User: The target is a phage-related tail component protein from Mannheimia haemolytica, possibly a single domain of it: MITVKFYGHLRKFGTDFRLEVKDTAEAIRALCSQLTGLRETLRDGIYKVRIGKQYLDASALEKGLFYCLKKGQTIHFTLLSKGRKAGVFSKLC

The starting binder is a nanobody: QVQLQESGGGLVQPGGSLRLSCAASGTDFSKLAMGWYRQAPGKERELVASISSSGITIYAESVEGRFTISRDNVKNTLYLQMNSLKPEDTAMYYCRDMTTNSWGQGTQVTVSS

A model of the two together, with the target as the first chain:
């Protein structure tokens, strides 16, 4: 069981979620498939992802999404900038 | 048209348990993402738990470990097992078809000593 936390305008979907997933990519797919409008919201912005104290910057993001999560970890989603951009989150959703 | 009918609400003491049911009809239930929402007086409706058509569950942190969402695709029924109930869980609980965005009528859960 891991936690996903949404910050800023993402909080309209909920603030804290508990999911049983193996990696961050699976968490994103599950949230996008079950939270109406989330896929579009993630597509329309650039987000940073943090797992505990560790950021997945742009260079680490593609691989880091598939690293196995440890039980009790928290994934934090924060908006960096607005704008339409095809990115790694669009591929997952 | 998806039709959703909730049942199982009621009055229970703190620490008690309830099981909510939501009977779905009018479509292929096995293809739907389904969820439970709740609304307390004076508050906005909030997600409690959801389950995808493939069985992946999402919980609000406030209920994780106490509530369990499940589905029975043979009986076309969504469930919410609610354990260790607290007064703050008092709300109208709604079943939602999250795929077609349909809502049930709600079932009241009241937790009071």
């Amino acid at each position: 069981m891991i936690t996903v936390k949404f910050y800023g305008h993402l909080r309209k979907f909920g603030t804290d979620f508990r999911l049983e997933v193996k990696d961050t990519a699976e968490a994103i797919r599950a949230l996008c498939s079950q939270l109406t409008g989330l896929r579009e919201t993630l597509r329309d912005g650039i987000y940073k992802v943090r797992i505990g104290k560790q950021y997945l910057d742009a260079s680490a993001l593609e691989k880091g999404l598939f690293y196995c999560l440890k039980k009790g970890q928290t994934i934090h989603f924060t908006l960096l900038s607005k704008g339409r951009k095809a990115g790694v989150f669009s591929k997952l959703c | 048209q998806v039709q959703l009918q909730e049942s199982g609400g009621g009055l229970v003491q703190p620490g008690g348990s309830l099981r909510l049911s939501c009977a779905a009809s009018g479509t292929d239930f096995s293809k739907l993402a389904m969820g439970w929402y709740r609304q307390a007086p004076g508050k906005e409706r909030e997600l409690v738990a959801s389950i995808s058509s493939s069985g992946i569950t999402i919980y609000a942190e406030s209920v994780e470990g106490r509530f369990t969402i499940s589905r029975d695709n043979v009986k076309n029924t969504l469930y919410l097992q609610m354990n260790s109930l607290k007064p703050e869980d008092t709300a109208m609980y709604y079943c939602r078809d999250m795929t077609t965005n349909s809502w049930g009528q709600g079932t009241q859960v009241t937790v009071s000593s």

Where do they meet?

Advisor: Every structure and outcome here is computed, and nothing is measured. Numbering is sequential along each chain, not an antibody scheme.

The site includes a target strand around D16 to L19 and a helix carrying A30, L31 and Q34. In the binder's CDR2, S50, I51, S52 and I56 hydrogen-bond to target Q34, while I58 lies against both strand and helix. Binder Y59 and E61 pair their backbones with target R18 and D16, respectively. From the framework, L47 touches target F17, and E64 forms a salt bridge with target R18.

User: What about S50→R + S52→K + I56→V in CDR2? Each original residue hydrogen-bonds to target Q34.

Advisor: This mutant is expected to hurt greatly, so the starting design remains the template, the best so far. No reliable binding arrangement is predicted. Long, positive side chains may crowd target Q34, but the edits cannot be judged separately.

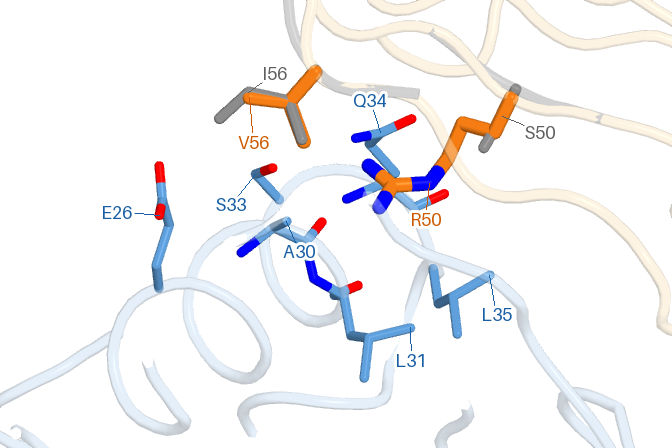
S50→R and I56→V overlaid on the template's pose, with old side chains gray, new ones orange, and target residues including A30 and Q34 blue. In every panel, a dashed line is a polar contact in that particular model; the text counts only contacts that most of the models share.

User: And M98→V in CDR3? The methionine only grazes target Q34 and T36.

Advisor: It is expected to help, and V98 joins the template. The valine rests against target Q34, and binder R96 gains a hydrogen bond to target T36. A shorter, less flexible side chain probably lets CDR3 settle closer to the end of the helix.

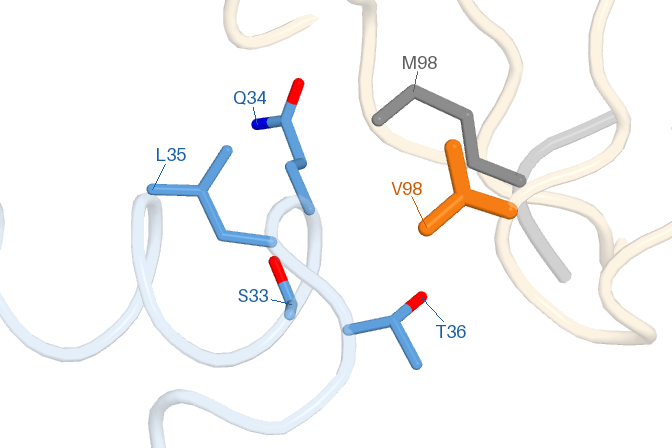
M98→V beside target S33, Q34, L35 and T36.

User: Binder S50 touches target Q34 and hydrogen-bonds to it. What does S50→Y do?

Advisor: Tyrosine is expected to hurt badly, leaving the binder without a dependable placement. It keeps a hydroxyl, but at the far end of a large ring that probably cannot fit where serine sits.

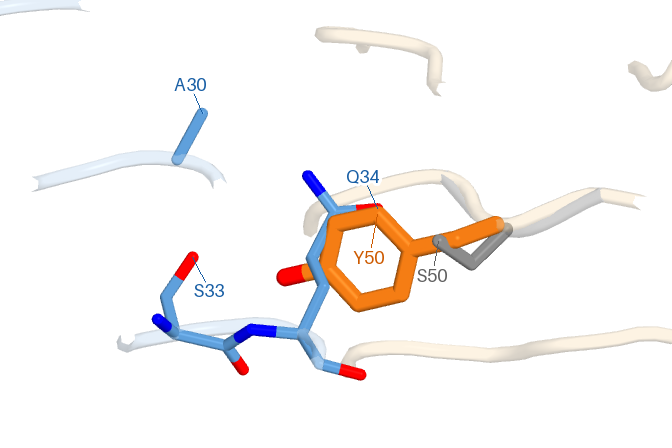
S50→Y overlaid on the template's pose, near target A30, S33 and Q34.

User: How about I58→T? The isoleucine contacts target F17, L19, A30, L31 and Q34.

Advisor: That edit is expected to hurt severely, and the modelled complex becomes uncertain. Threonine is branched like isoleucine, but smaller and polar. It likely covers less of the hydrophobic patch between strand and helix, while putting a hydroxyl among nonpolar groups.

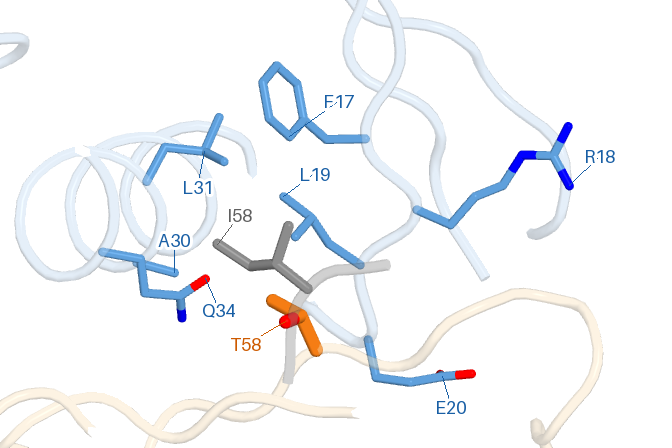
I58→T among target F17, L19, A30, L31 and Q34.

User: Consider T57→M + I58→Y + R96→H. Binder T57 brushes target R18, L19 and E20, binder I58 covers the hydrophobic patch, and binder R96 hydrogen-bonds to target T36.

Advisor: Together they are expected to hurt greatly, with no trustworthy contacts to inspect. Tyrosine may be too bulky for the patch, and histidine too short to reach target T36, though no edit is isolated.

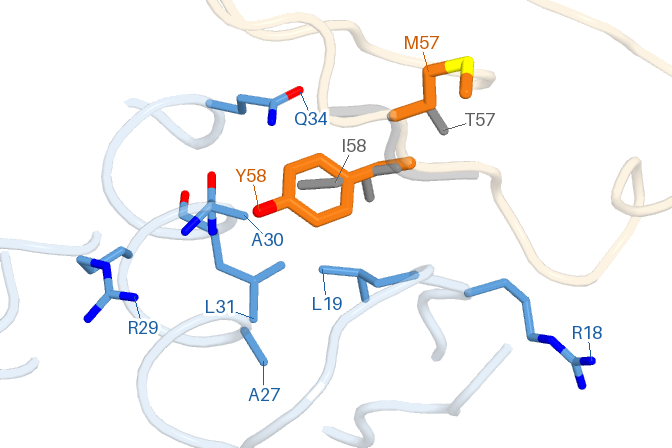
I58→Y and T57→M overlaid on the template's pose, near target R18, L19, A30 and L31.

User: What of S52→D + Y59→F + T100→S? Binder S52 touches target Q34 and has a backbone hydrogen bond with it, binder Y59 pairs with the backbone of target R18, and T100 in CDR3 has no consistent contact.

Advisor: This mutant is expected to help, and all three edits enter the template. Binder D52 still touches target Q34 but loses the hydrogen bond. Binder F59 keeps the backbone pairing, which needs no side-chain hydroxyl, and S100 remains without a steady partner. Elsewhere, binder I56 gains contact with target A30. CDR2 may sit better against the helix, but the contacts don't reveal which edit is responsible.

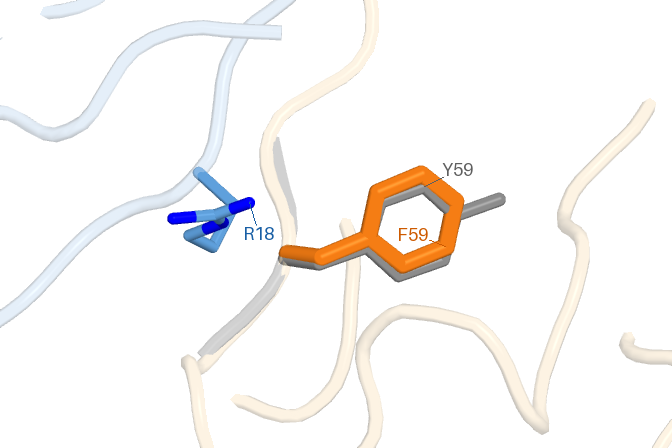
Y59→F beside target R18.

User: How does I58→S fare? In this template the isoleucine meets target F17, L19, L31 and Q34.

Advisor: It is expected to hurt a great deal, and no convincing complex emerges. As with threonine, a small polar side chain probably leaves the hydrophobic patch poorly covered.

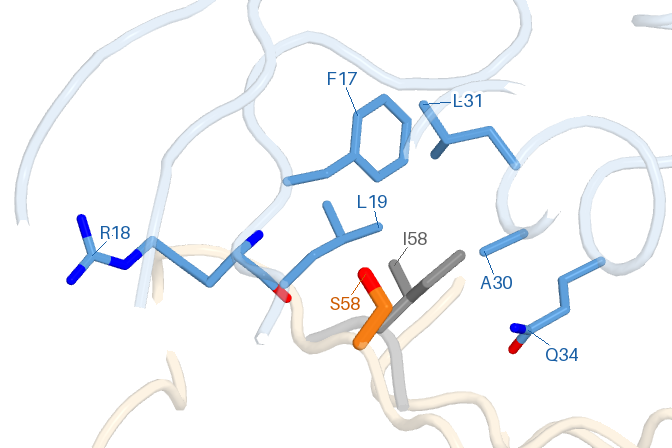
I58→S overlaid on the template's pose, among target F17, L19, L31 and Q34.

User: And D52→F, where the aspartate leans against target Q34?

Advisor: Phenylalanine is expected to hurt sharply, and the binder's position becomes unclear. Serine and aspartate, both short and polar, are accommodated here, so a large nonpolar ring may be a poor fit beside the target's glutamine.

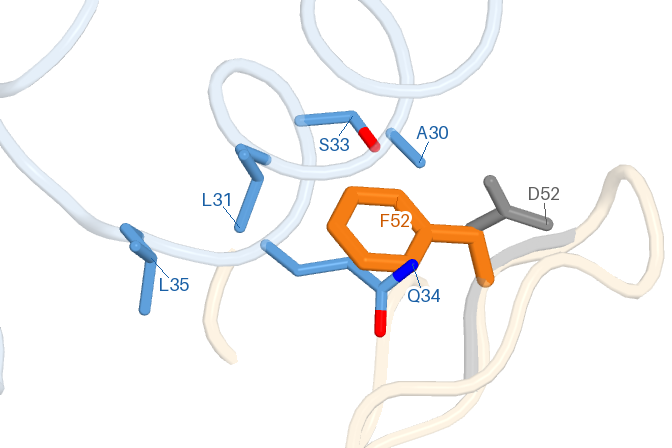
D52→F overlaid on the template's pose, near target A30, S33 and Q34.

User: Take S50→N + I58→L + F59→V. The old residues hydrogen-bond to target Q34, cover the hydrophobic patch and pair with target R18, respectively.

Advisor: The combination is expected to hurt greatly and yields no reliable interface. Leucine keeps the hydrophobic character but branches differently, and asparagine needs more room than serine. Either could matter, as could losing the binder's ring at 59.

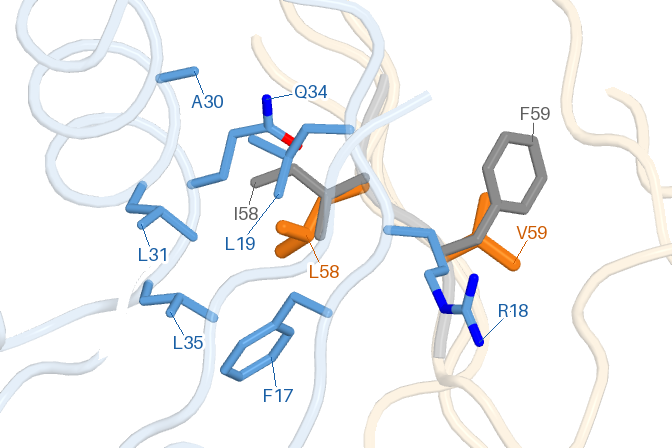
I58→L and F59→V near target F17, R18, L19 and L31.

User: What happens with D52→Q, at the aspartate touching target Q34?

Advisor: It is expected to hurt badly, with no settled placement on the target. Glutamine is polar, so polarity alone seems insufficient. Like phenylalanine, it is larger than aspartate and uncharged. Since neutral serine also supports a modelled complex, size is the simpler explanation, though charge may contribute.

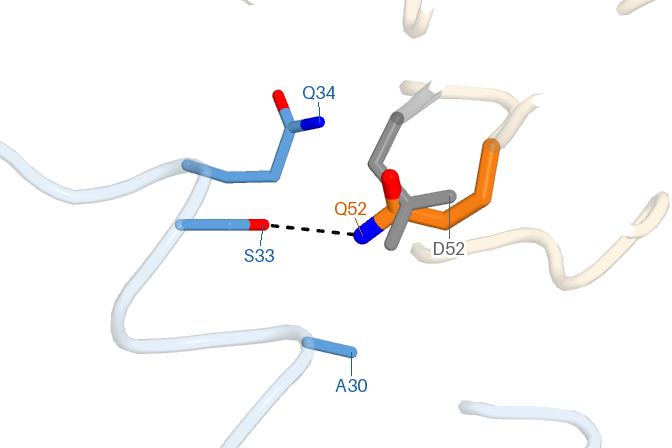
D52→Q beside target A30, S33 and Q34.

User: Binder I56 touches target E26 and A30 and has a backbone hydrogen bond with Q34. What about I56→Q?

Advisor: This edit is expected to help, so the template takes on Q56. It retains the contact with target A30 and the bond to target Q34, while the contact with target E26 drops away. A polar amide may suit the surroundings of that acidic residue better than isoleucine does, but the contacts alone don't explain the gain.

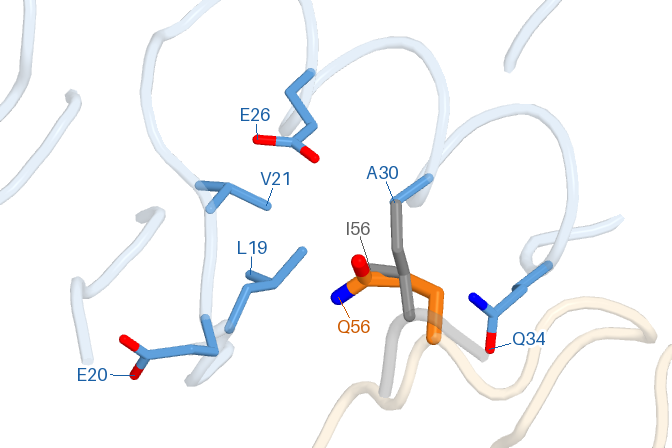
I56→Q near target E26, A30 and Q34.

User: How does S50→Y fare on this template? The serine still touches and hydrogen-bonds to target Q34.

Advisor: Again it is expected to hurt severely, and the complex cannot be placed with confidence. The intervening CDR2 edits apparently make no room for a ring here.

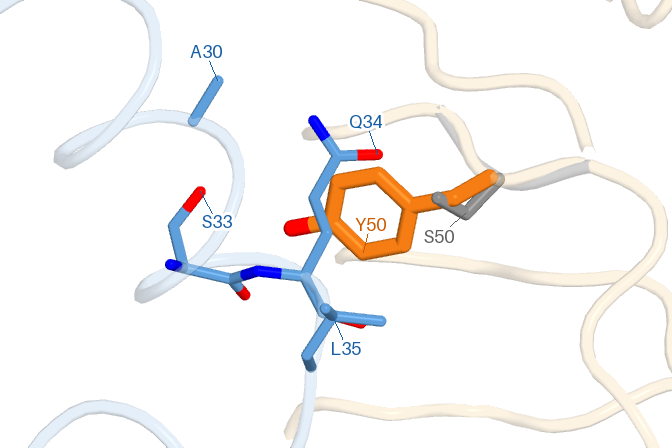
S50→Y overlaid on the template's pose, near target A30, S33, Q34 and L35.

User: And I58→V + F59→Y + V98→E? Binder I58 covers the hydrophobic patch, F59 pairs with target R18, and binder V98 touches target Q34.

Advisor: These edits are expected to hurt greatly, leaving no dependable contacts. Tyrosine at 59 is accommodated in earlier templates, so suspicion falls more on the other two. Valine may underfill the patch, and glutamate puts a charge where a compact nonpolar group sits.

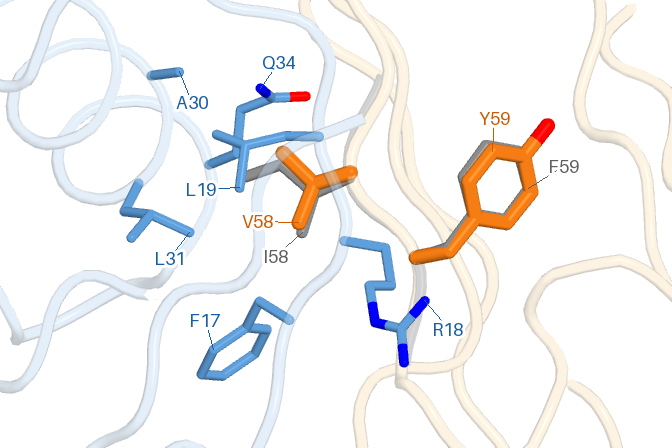
I58→V and F59→Y near target F17, R18, L19 and L31.

User: What does S50→I do, replacing the serine bonded to target Q34?

Advisor: Isoleucine is expected to hurt a great deal, and no clear binding arrangement remains. Its side chain cannot hydrogen-bond and adds bulk near the backbone. Taken with tyrosine, this suggests a tight spot suited to a small hydroxyl-bearing residue.

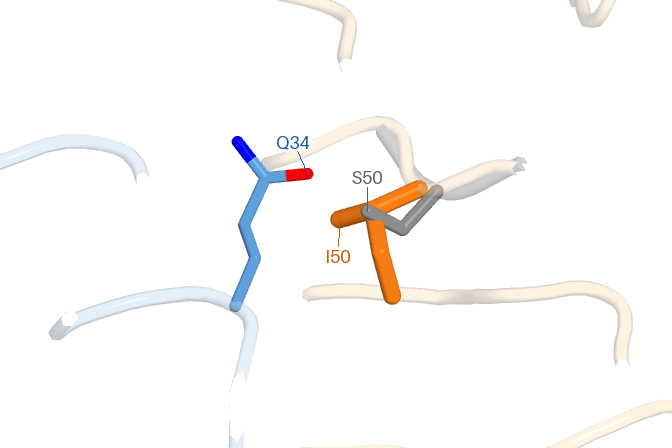
S50→I overlaid on the template's pose, beside target Q34.

User: Consider D52→N + Q56→S + I58→S. Each old residue contacts target Q34. Binder Q56 also meets target A30, and binder I58 covers the hydrophobic patch.

Advisor: This mutant is expected to hurt badly, and its interface is unresolved. I58→S is damaging alone in an earlier template and could account for the result, so little can be inferred about the other edits.

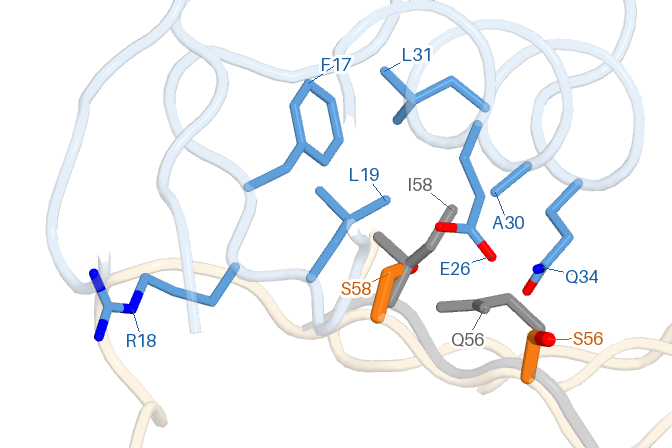
I58→S and Q56→S overlaid on the template's pose, near target F17, L19, E26, A30 and Q34.

User: How about D52→N + I58→T + F59→Y? The old residues meet target Q34, the hydrophobic patch and target R18, respectively.

Advisor: The set is expected to hurt greatly, with no credible complex predicted. I58→T is the likeliest cause, given its effect alone. Whether the binder tolerates asparagine at 52 stays open.

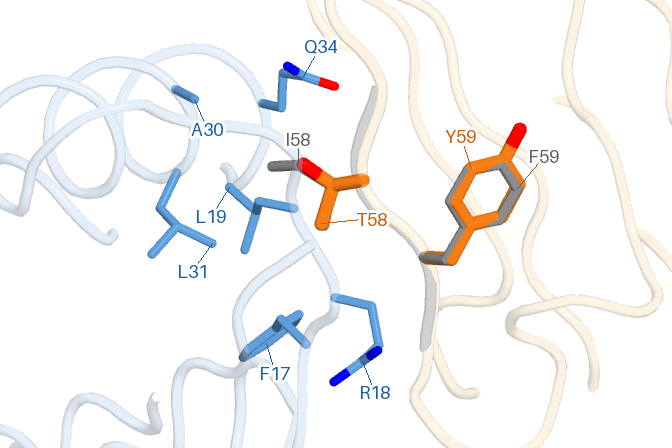
I58→T and F59→Y near target F17, R18, L19, L31 and Q34.

User: Which design comes out best overall?

Advisor: It carries S52→D + I56→Q + Y59→F + M98→V + T100→S: QVQLQESGGGLVQPGGSLRLSCAASGTDFSKLAMGWYRQAPGKERELVASIDSSGQTIFAESVEGRFTISRDNVKNTLYLQMNSLKPEDTAMYYCRDVTSNSWGQGTQVTVSS

It is predicted to be far better than the starting design, and its interface is modelled with confidence.

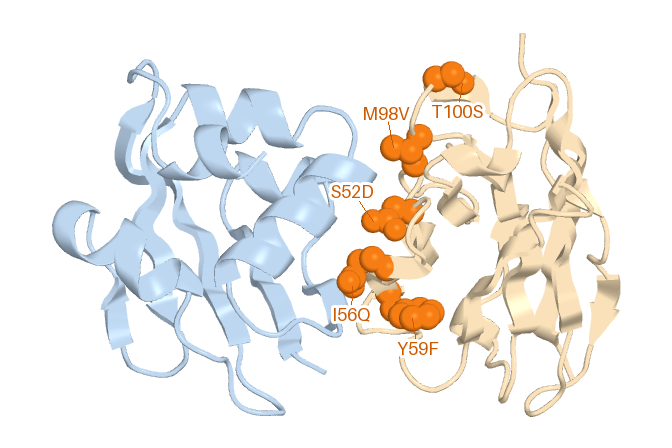
The whole final complex, with the target pale blue, the binder pale orange and side chains that differ from the start as orange spheres.

User: What does this target want from a binder?

Advisor: The predictions favor isoleucine at binder position 58, spanning target F17 and L19 on the strand and A30, L31 and Q34 on the helix. Small polar replacements are strongly disfavored. Leucine, valine and tyrosine appear only in unfavorable combinations, so the case against them is weaker.

Around target Q34, they favor compact binder side chains: a hydrogen-bonding serine at 50, a short polar residue such as aspartate at 52, and valine over methionine at 98. Binder positions 51 and 56 add backbone hydrogen bonds, with glutamine preferred to isoleucine at 56, and binder R96 reaches target T36.

Along the strand, the favored design keeps backbone pairing from binder F59 and E61, binder L47 against target F17, and the salt bridge from binder E64 to target R18, although no mutant isolates their value.

Above all, the predictions favor avoiding bulk at binder positions 50 and 52 and preserving hydrophobic coverage at 58.